# Substitutions in a minibinder against a DUF1579 domain-containing protein

The target is a DUF1579 domain-containing protein from Sphingobacterium.

Target sequence: MTMNKIKDSNYHKFIGKWRTSGEVRVGAKKLPLVGVDSYEFILNDNCILHKADVHIGGEHSETFEMITMLPGDKVKMQYANSRGESGLMTGNLINNMFTIEGDGIKFNGQMNNDYSVLVGHWYLLSENGDWEQFITLKLEKY

Starting binder sequence: MTRREELIEETLALARYTAREYGRYMSFAQRLLLRLAYKEVAKLKAEGTPTVEELEEDLRHVRFLDARGRRARRKAEARQ

Here is the predicted structure of the unmutated complex.
């Protein structure tokens, strides 16, 4: 049985180029996050390639992420970055709420009705079991 | 040494220790935060006028990352 193509799913709402802004909490300080994100269909429209190119407090970070369909309209998100780090997360877009879950890390965000703005937060799992917000993001299509 | 200077040196020392002992077990997000924390506190040593409260928060932040690194190392060693 073939899963539905990602192009026919709600994930098409990501396609395009986005200006990215936000902040990262680092102790007592908040450092600016600025950059661009892009999402495009690849591999016969069976995958989305996500590229992120951002600066956080002057530190440059690049990430490539391959996004593929999972059962239940979830996605597998496999990433690698410019420091040689890699990993796997699971994403879910229901209505206009986009969530990502990984090992001790998660994202919650919301798209507007015309899919031109995404606002969200990244959280780290604390030793107390609470989720602590450490990044606020805004993506704006251009 | 003043209280501010003590907090700065403790935070920098812990960040270096955490990176050395636990960095390979930490997630990319944790390593990113640790690098940024070190750089920002090092700037305060060179040219800042932080309050004791700000420095105490910076130290708590690095202690949080150290605790996460220690947990990740124990988890990796338990799989052996």
């Amino acid at each position: 049985m073939t899963m539905n193509k990602i192009k026919d799913s709600n994930y098409h709402k990501f396609i395009g180029k986005w200006r990215t802004s936000g902040e990262v909490r680092v102790g007592a300080k908040k450092l600016p996050l600025v950059g661009v994100d892009s999402y495009e269909f690849i591999l016969n429209d069976n995958c989305i390639l996500h590229k992120a190119d951002v600066h956080i407090g002057g530190e440059h970070s690049e990430t490539f992420e391959m996004i593929t369909m999972l059962p239940g309209d979830k996605v597998k998100m496999q990433y690698a970055n410019s420091r040689g780090e890699s990993g796997l997360m699971t994403g879910n877009l229901i209505n206009n709420m986009f969530t990502i879950e990984g090992d001790g890390i998660k994202f919650n965000g919301q798209m507007n009705n015309d899919y031109s703005v995404l606002v969200g937060h990244w959280y780290l799992l604390s030793e107390n079991g609470d989720w602590e917000q450490f990044i606020t993001l805004k993506l704006e299509k251009y | 040494m003043t209280r501010r200077e003590e907090l700065i040196e403790e935070t920098l020392a812990l960040a270096r220790y955490t990176a050395r002992e636990y960095g390979r077990y930490m997630s990319f997000a944790q390593r990113l935060l640790l690098r940024l924390a070190y750089k920002e506190v090092a700037k305060l040593k060179a040219e800042g006028t932080p309050t004791v409260e700000e420095l105490e928060e910076d130290l708590r932040h690095v202690r949080f990352l150290d605790a996460r690194g220690r947990r990740a190392r124990r988890k990796a060693e338990a799989r052996q």

All structures and binding effects described here are predicted by computation, and none has been measured in a laboratory.

## 1. K39->R

The first mutant carries K39->R, and its predicted binding is essentially unchanged from the starting design. On the binder's second helix, K39 forms a salt bridge with target E59. Arginine keeps the positive charge and the bridge, and also rests against E59, to no evident advantage. The starting design remains the running best.

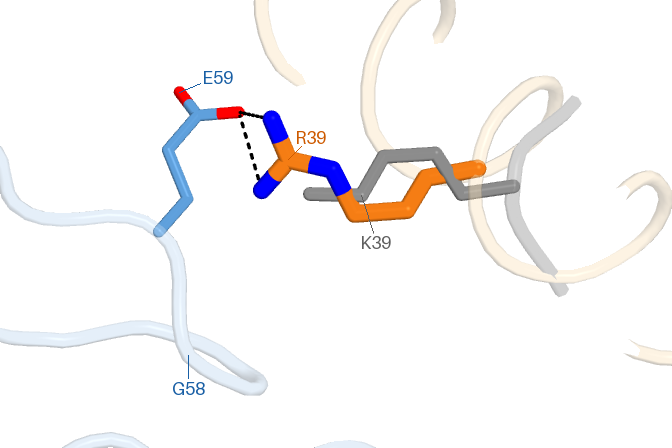
K39->R beside target G58 and E59, with the old side chain in gray, the new one in orange and target residues in blue. Each close-up shows one of several predicted models, with close polar atoms joined by dashes; a bond that most other predictions lack is treated as absent in the text.

## 2. L44->D

For L44->D, the computed result is a gain over the running best. The leucine, on helix 2, lies against target K29 but cannot complement its charge. Aspartate forms a salt bridge with that lysine, and binder D58 gains one with it too. This part of the target appears to prefer an acidic partner, and the mutant becomes the running best.

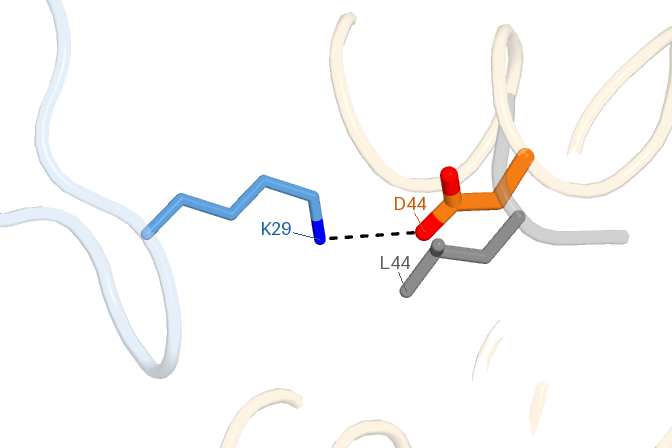
L44->D beside target K29.

## 3. R35->A

In brief, R35->A is predicted to be far worse than the running best. From helix 2, R35 makes a salt bridge with target E59 and lies against target R83, despite their like charges. Alanine keeps no lasting contact with the target, so the loss probably reflects both the missing charge and the shorter reach.

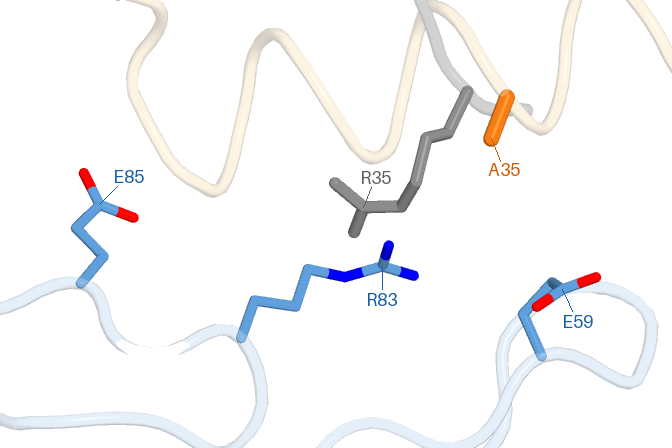
R35->A with target E59, R83 and E85.

## 4. R35->W

With R35->W, the modelled affinity declines sharply. Tryptophan presses against target E59 and R83 but cannot replace the salt bridge. Binder K39 also gives up its bridge to E59 for simple packing, while binder K43 gains a hydrogen bond to the backbone of target G57. Bulk seems a poor replacement for charge pairing in this polar patch.

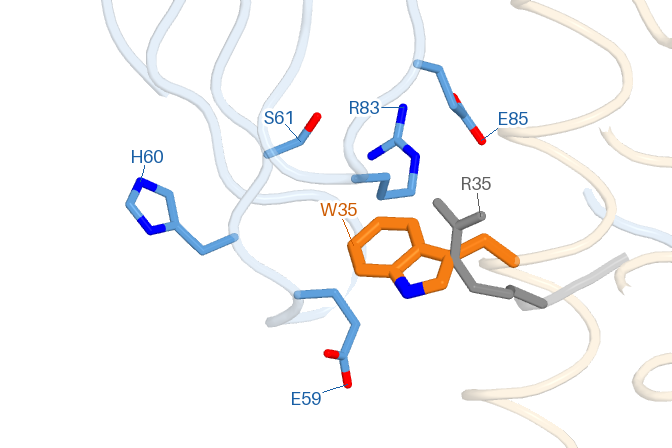
R35->W with target E59, H60, S61, R83 and E85.

## 5. R35->Q

The substitution R35->Q weakens predicted binding relative to the running best. Glutamine offers target E59 a hydrogen bond in place of the salt bridge, and binder F28 gains contact with target R83. The penalty is smaller than for alanine or tryptophan, which suggests that a neutral hydrogen bond recovers part of what arginine supplies. R35 is retained.

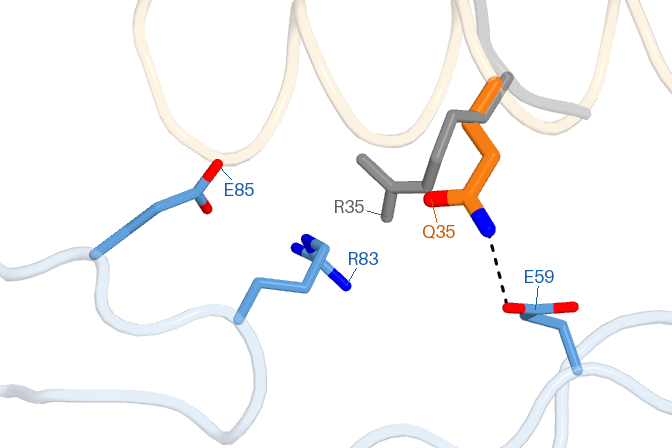
R35->Q with target E59, R83 and E85.

## 6. R31->H

When R31->H is modelled, the result is a large loss relative to the running best. R31, on helix 2, lies along target E85 and forms a salt bridge with it. Histidine hydrogen-bonds to E85 instead and also touches target R83. Elsewhere, binder F28 and F64 reach target N81 and L125, respectively, and binder R68 leaves target E127. The rigid ring may fit this site poorly, but the contacts do not account for so large a loss.

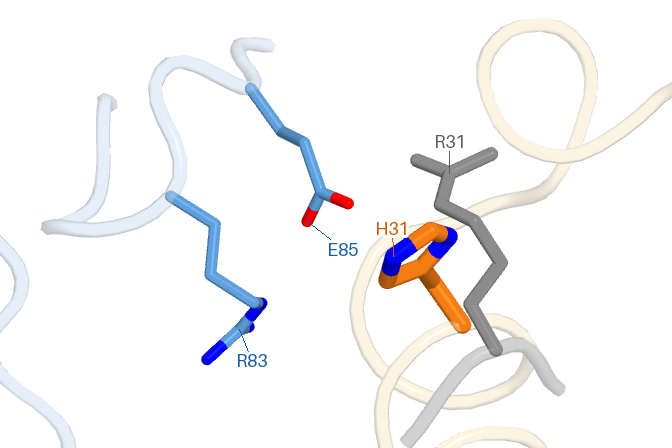
R31->H with target R83 and E85.

## 7. F28->M

In a word, the prediction for F28->M is neutral. This helix 2 phenylalanine sits against target Y79, E85 and I105. Methionine keeps Y79 and E85 and exchanges I105 for N81, so a flexible hydrophobic side chain can apparently stand in for the ring. The running best keeps F28.

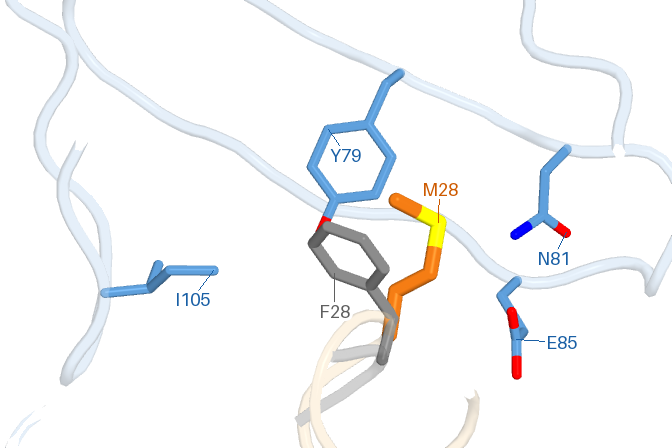
F28->M with target Y79, N81, E85 and I105.

## 8. S27->W

For the S27->W mutant, the expected affinity falls steeply. S27 lies in a binder loop and only grazes target L124. With tryptophan, the binder cannot be placed on the target with confidence, so no new contacts can be assigned. One possibility is that the large indole has no room here.

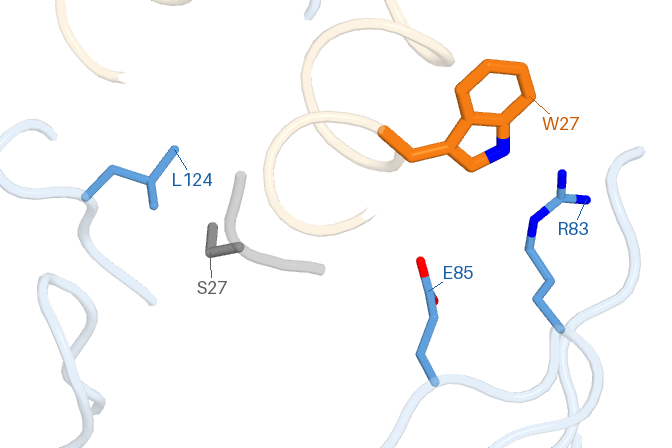
S27->W, with the mutant laid onto the earlier design's pose, near target R83, E85 and L124.

## 9. S27->F

The substitution S27->F greatly weakens computed binding relative to the running best. Where serine brushes target L124, phenylalanine makes only glancing contact with target Y79 and D103, and the binder shifts position. Binder D58 loses its salt bridge to target K29, and binder R68 its contact with target E127. Together with the tryptophan result, this suggests that a large ring in the loop disturbs docking.

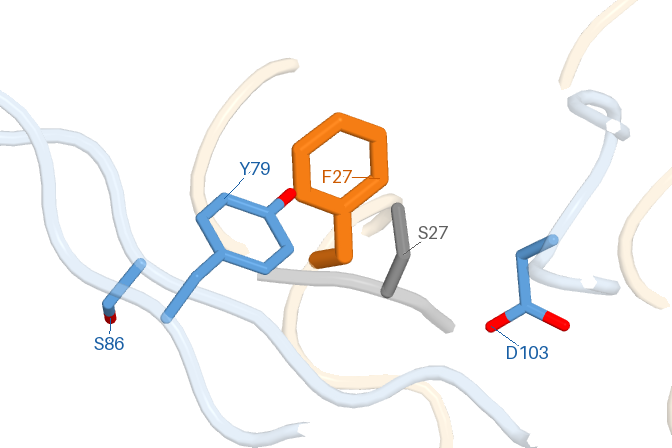
S27->F, with the old binder laid onto the new pose, near target Y79, S86 and D103.

## 10. D44->Q

For D44->Q, the predicted result is a loss relative to the running best. Glutamine still reaches target K29 from helix 2, but without a salt bridge. Binder F64 also gains contact with target L124, and binder R68 loses target E127. Since both leucine and glutamine fall short of aspartate, negative charge is probably what counts here, and D44 stays.

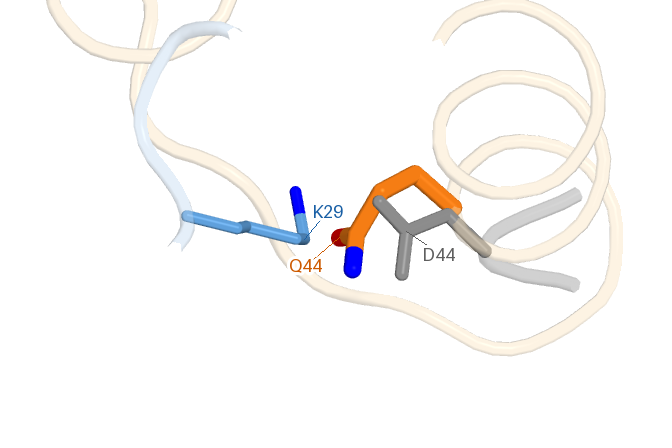
D44->Q beside target K29.

## 11. E54->Q

The modelled effect of E54->Q is best summed up as neutral. On helix 3, either residue rests against target A28, which has no charge to pair with, so the acid appears dispensable. Binder R68 loses contact with target E127 at no evident cost. The substitution is not carried forward.

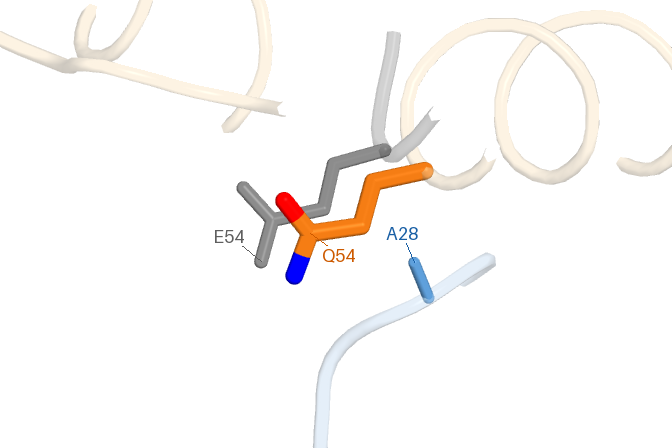
E54->Q beside target A28.

## 12. K39->R

With K39->R, now made in the design carrying D44, the predicted affinity improves. The lysine's salt bridge to target E59 gives way to a hydrogen bond from arginine to the backbone of target G57, in a loop. Binder L36 moves its contact from target L31 to G57, and binder D58 loses its bridge to target K29.

A closer fit to that loop may explain the gain, since in the first mutant arginine stays with E59 and changes little. The contacts do not show why the two backgrounds differ. This mutant, L44->D/K39->R, becomes the running best.

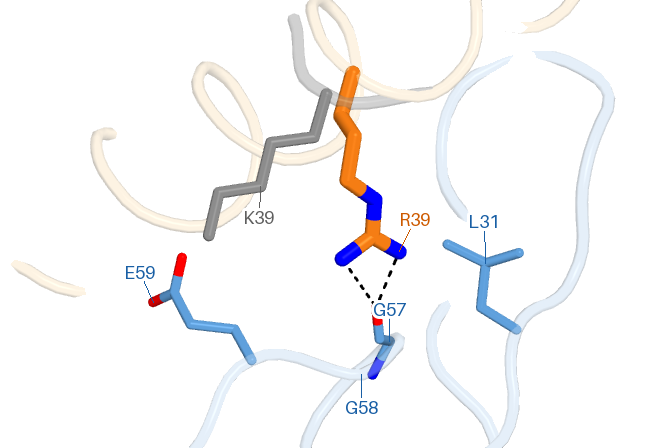
K39->R with target L31, G57, G58 and E59.

## 13. F64->H

The substitution F64->H leaves computed binding about level with the running best. F64, on helix 3, touches target S126, and the more polar histidine touches both S126 and E127. Binder A29 also meets target L124, and binder D58 regains its bridge to target K29. These additions bring no clear benefit, and F64 is kept.

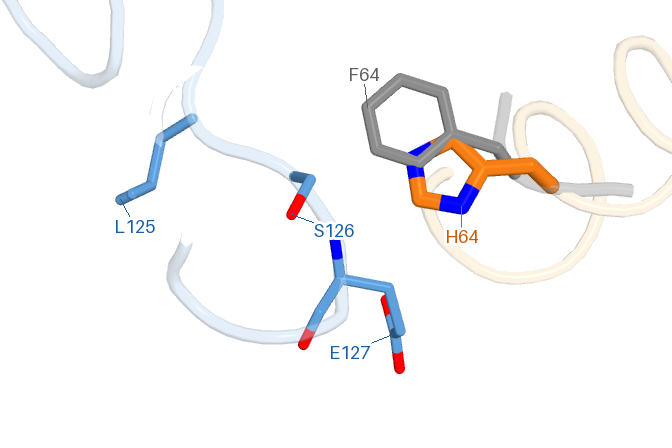
F64->H with target L125, S126 and E127.

## 14. R71->K

For R71->K, the modelled result is parity with the running best. The helix 3 arginine only skims target E127, and lysine makes no persistent contact. The charge is conserved and there seems little interaction to lose in this design. R71 remains.

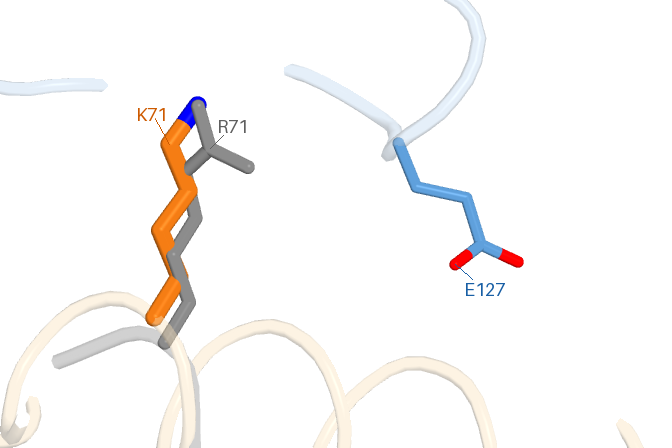
R71->K near target E127.

## 15. E57->Q

Put simply, E57->Q is predicted to be neutral. From helix 3, E57 lies against target G27 and A28, whereas glutamine keeps only A28. Neither the charge nor the G27 contact appears essential in this background, and the running best is unchanged.

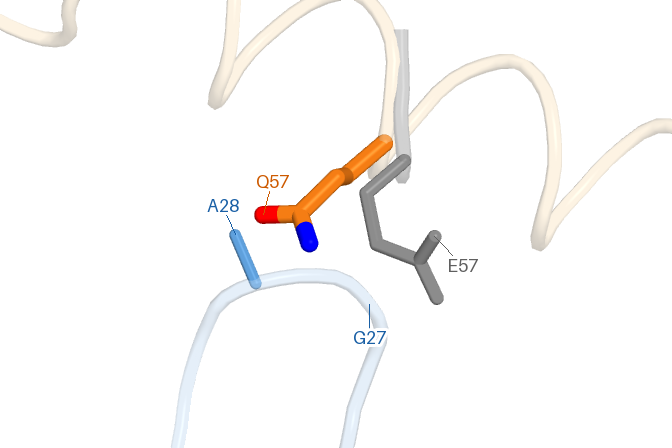
E57->Q with target G27 and A28.

## 16. R68->L

For the R68->L mutant, the computed affinity improves. The helix 3 arginine makes only faint contact with target L125, S126 and E127, whereas leucine settles against target L124 and S126. A compact hydrophobic side chain plausibly suits L124 better than a long charged one.

Other changes may contribute: binder E40 gains a salt bridge with target K29, binder H61 hydrogen-bonds to the backbone of target G27, and binder F64 reaches target E132. L68 joins D44 and R39 in the running best.

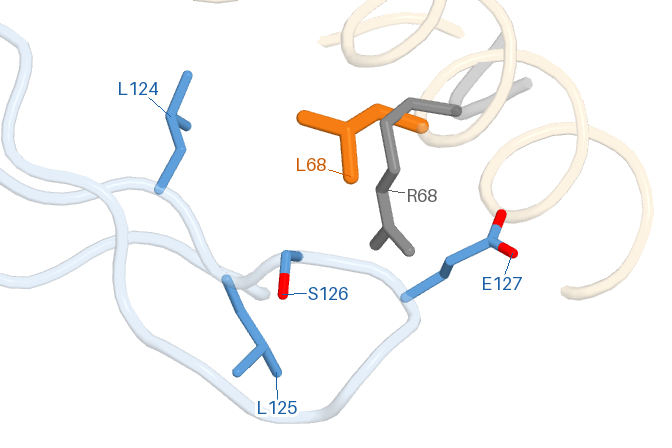
R68->L with target L124, L125, S126 and E127.

## 17. L33->Y

The substitution L33->Y severely weakens predicted binding relative to the running best. On helix 2, L33 sits against target F134. Tyrosine keeps that contact, adds target V24, R25, V26 and L124, and hydrogen-bonds to the R25 backbone, while binder F64 loses target L124. The larger, hydroxyl-bearing ring may crowd a mostly hydrophobic site, so that wider contact comes with a poorer fit. L33 is retained.

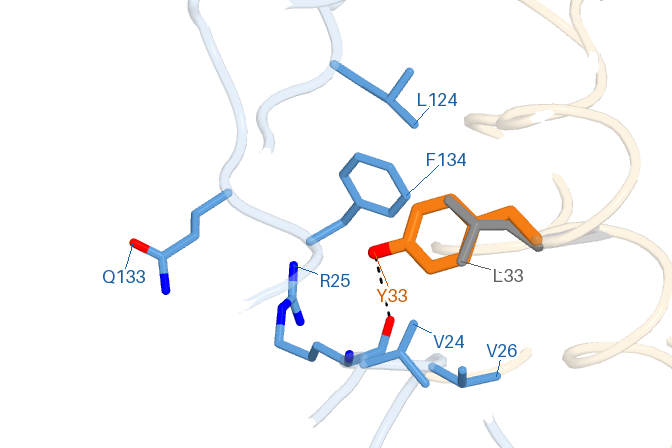
L33->Y with target V24, R25, V26, L124, Q133 and F134.

## 18. A67->S

When A67->S is modelled, binding comes out roughly equal to that of the running best. The helix 3 alanine rests against target E127, which serine touches only lightly. The added hydroxyl finds no steady hydrogen bond to the target, and A67 stays.

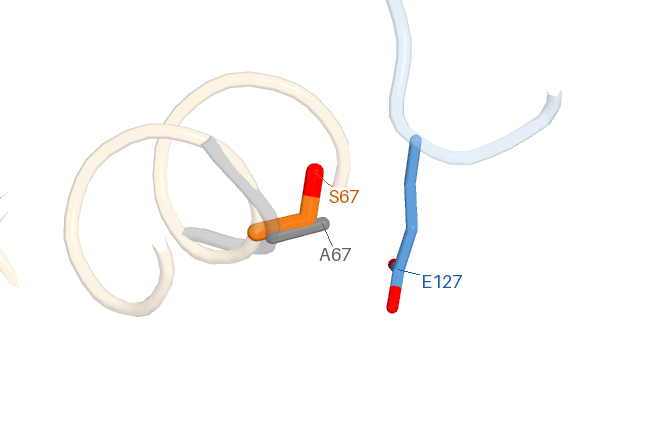
A67->S beside target E127.

## 19. R31->N

The prediction for R31->N is, in a word, neutral. Asparagine gives up the salt bridge to target E85 and scarcely reaches that residue, and binder R71 loses its hydrogen bonds to the backbone of target L125 and S126. The E85 bridge thus appears dispensable, at least in this background, and the earlier histidine penalty more likely arises from the ring itself. The running best keeps R31.

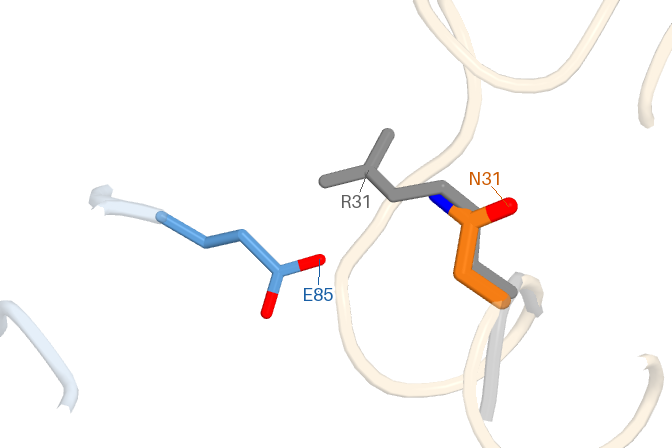
R31->N near target E85.

## The best design and what the target favors

The best design overall carries K39->R/L44->D/R68->L. It is predicted to bind far better than the starting design, and its interface is modelled with confidence.

Final binder sequence: MTRREELIEETLALARYTAREYGRYMSFAQRLLLRLAYREVAKDKAEGTPTVEELEEDLRHVRFLDALGRRARRKAEARQ

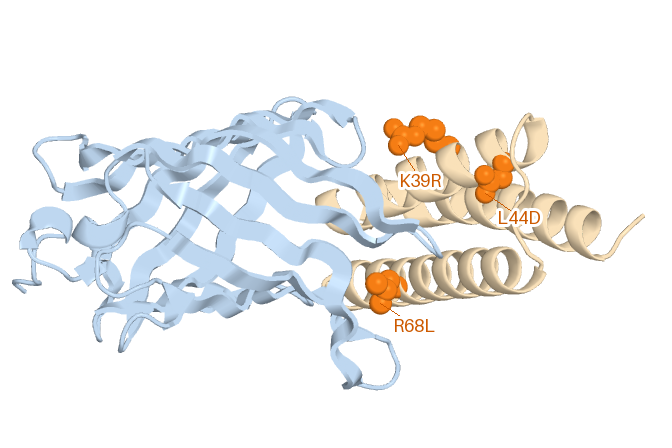
The whole final complex, with the target in pale blue, the binder in pale orange and the side chains changed by K39->R/L44->D/R68->L as orange spheres.

Binder helices 2 and 3 carry the interface. On helix 2, the predictions favor arginine at position 35 to pair with target E59, aspartate at 44 to pair with target K29 and, alongside that aspartate, arginine at 39 to reach the backbone of target G57. They also favor hydrophobic side chains that fit their sites: leucine at 33 against target F134, and phenylalanine or methionine at 28 against target Y79.

On helix 3, the predictions favor leucine over arginine at position 68, next to target L124. Binder positions 54, 57, 64, 67 and 71 each tolerate the one alternative tried, and position 31 on helix 2 accepts arginine or asparagine.

The predictions argue against large aromatic residues at binder loop position 27, histidine at 31, tyrosine at 33 and removal of the charge at 35 or 44. Overall, they favor matched charges at a few specific sites and well-fitted hydrophobic residues, and added contact alone is no guide to a better design.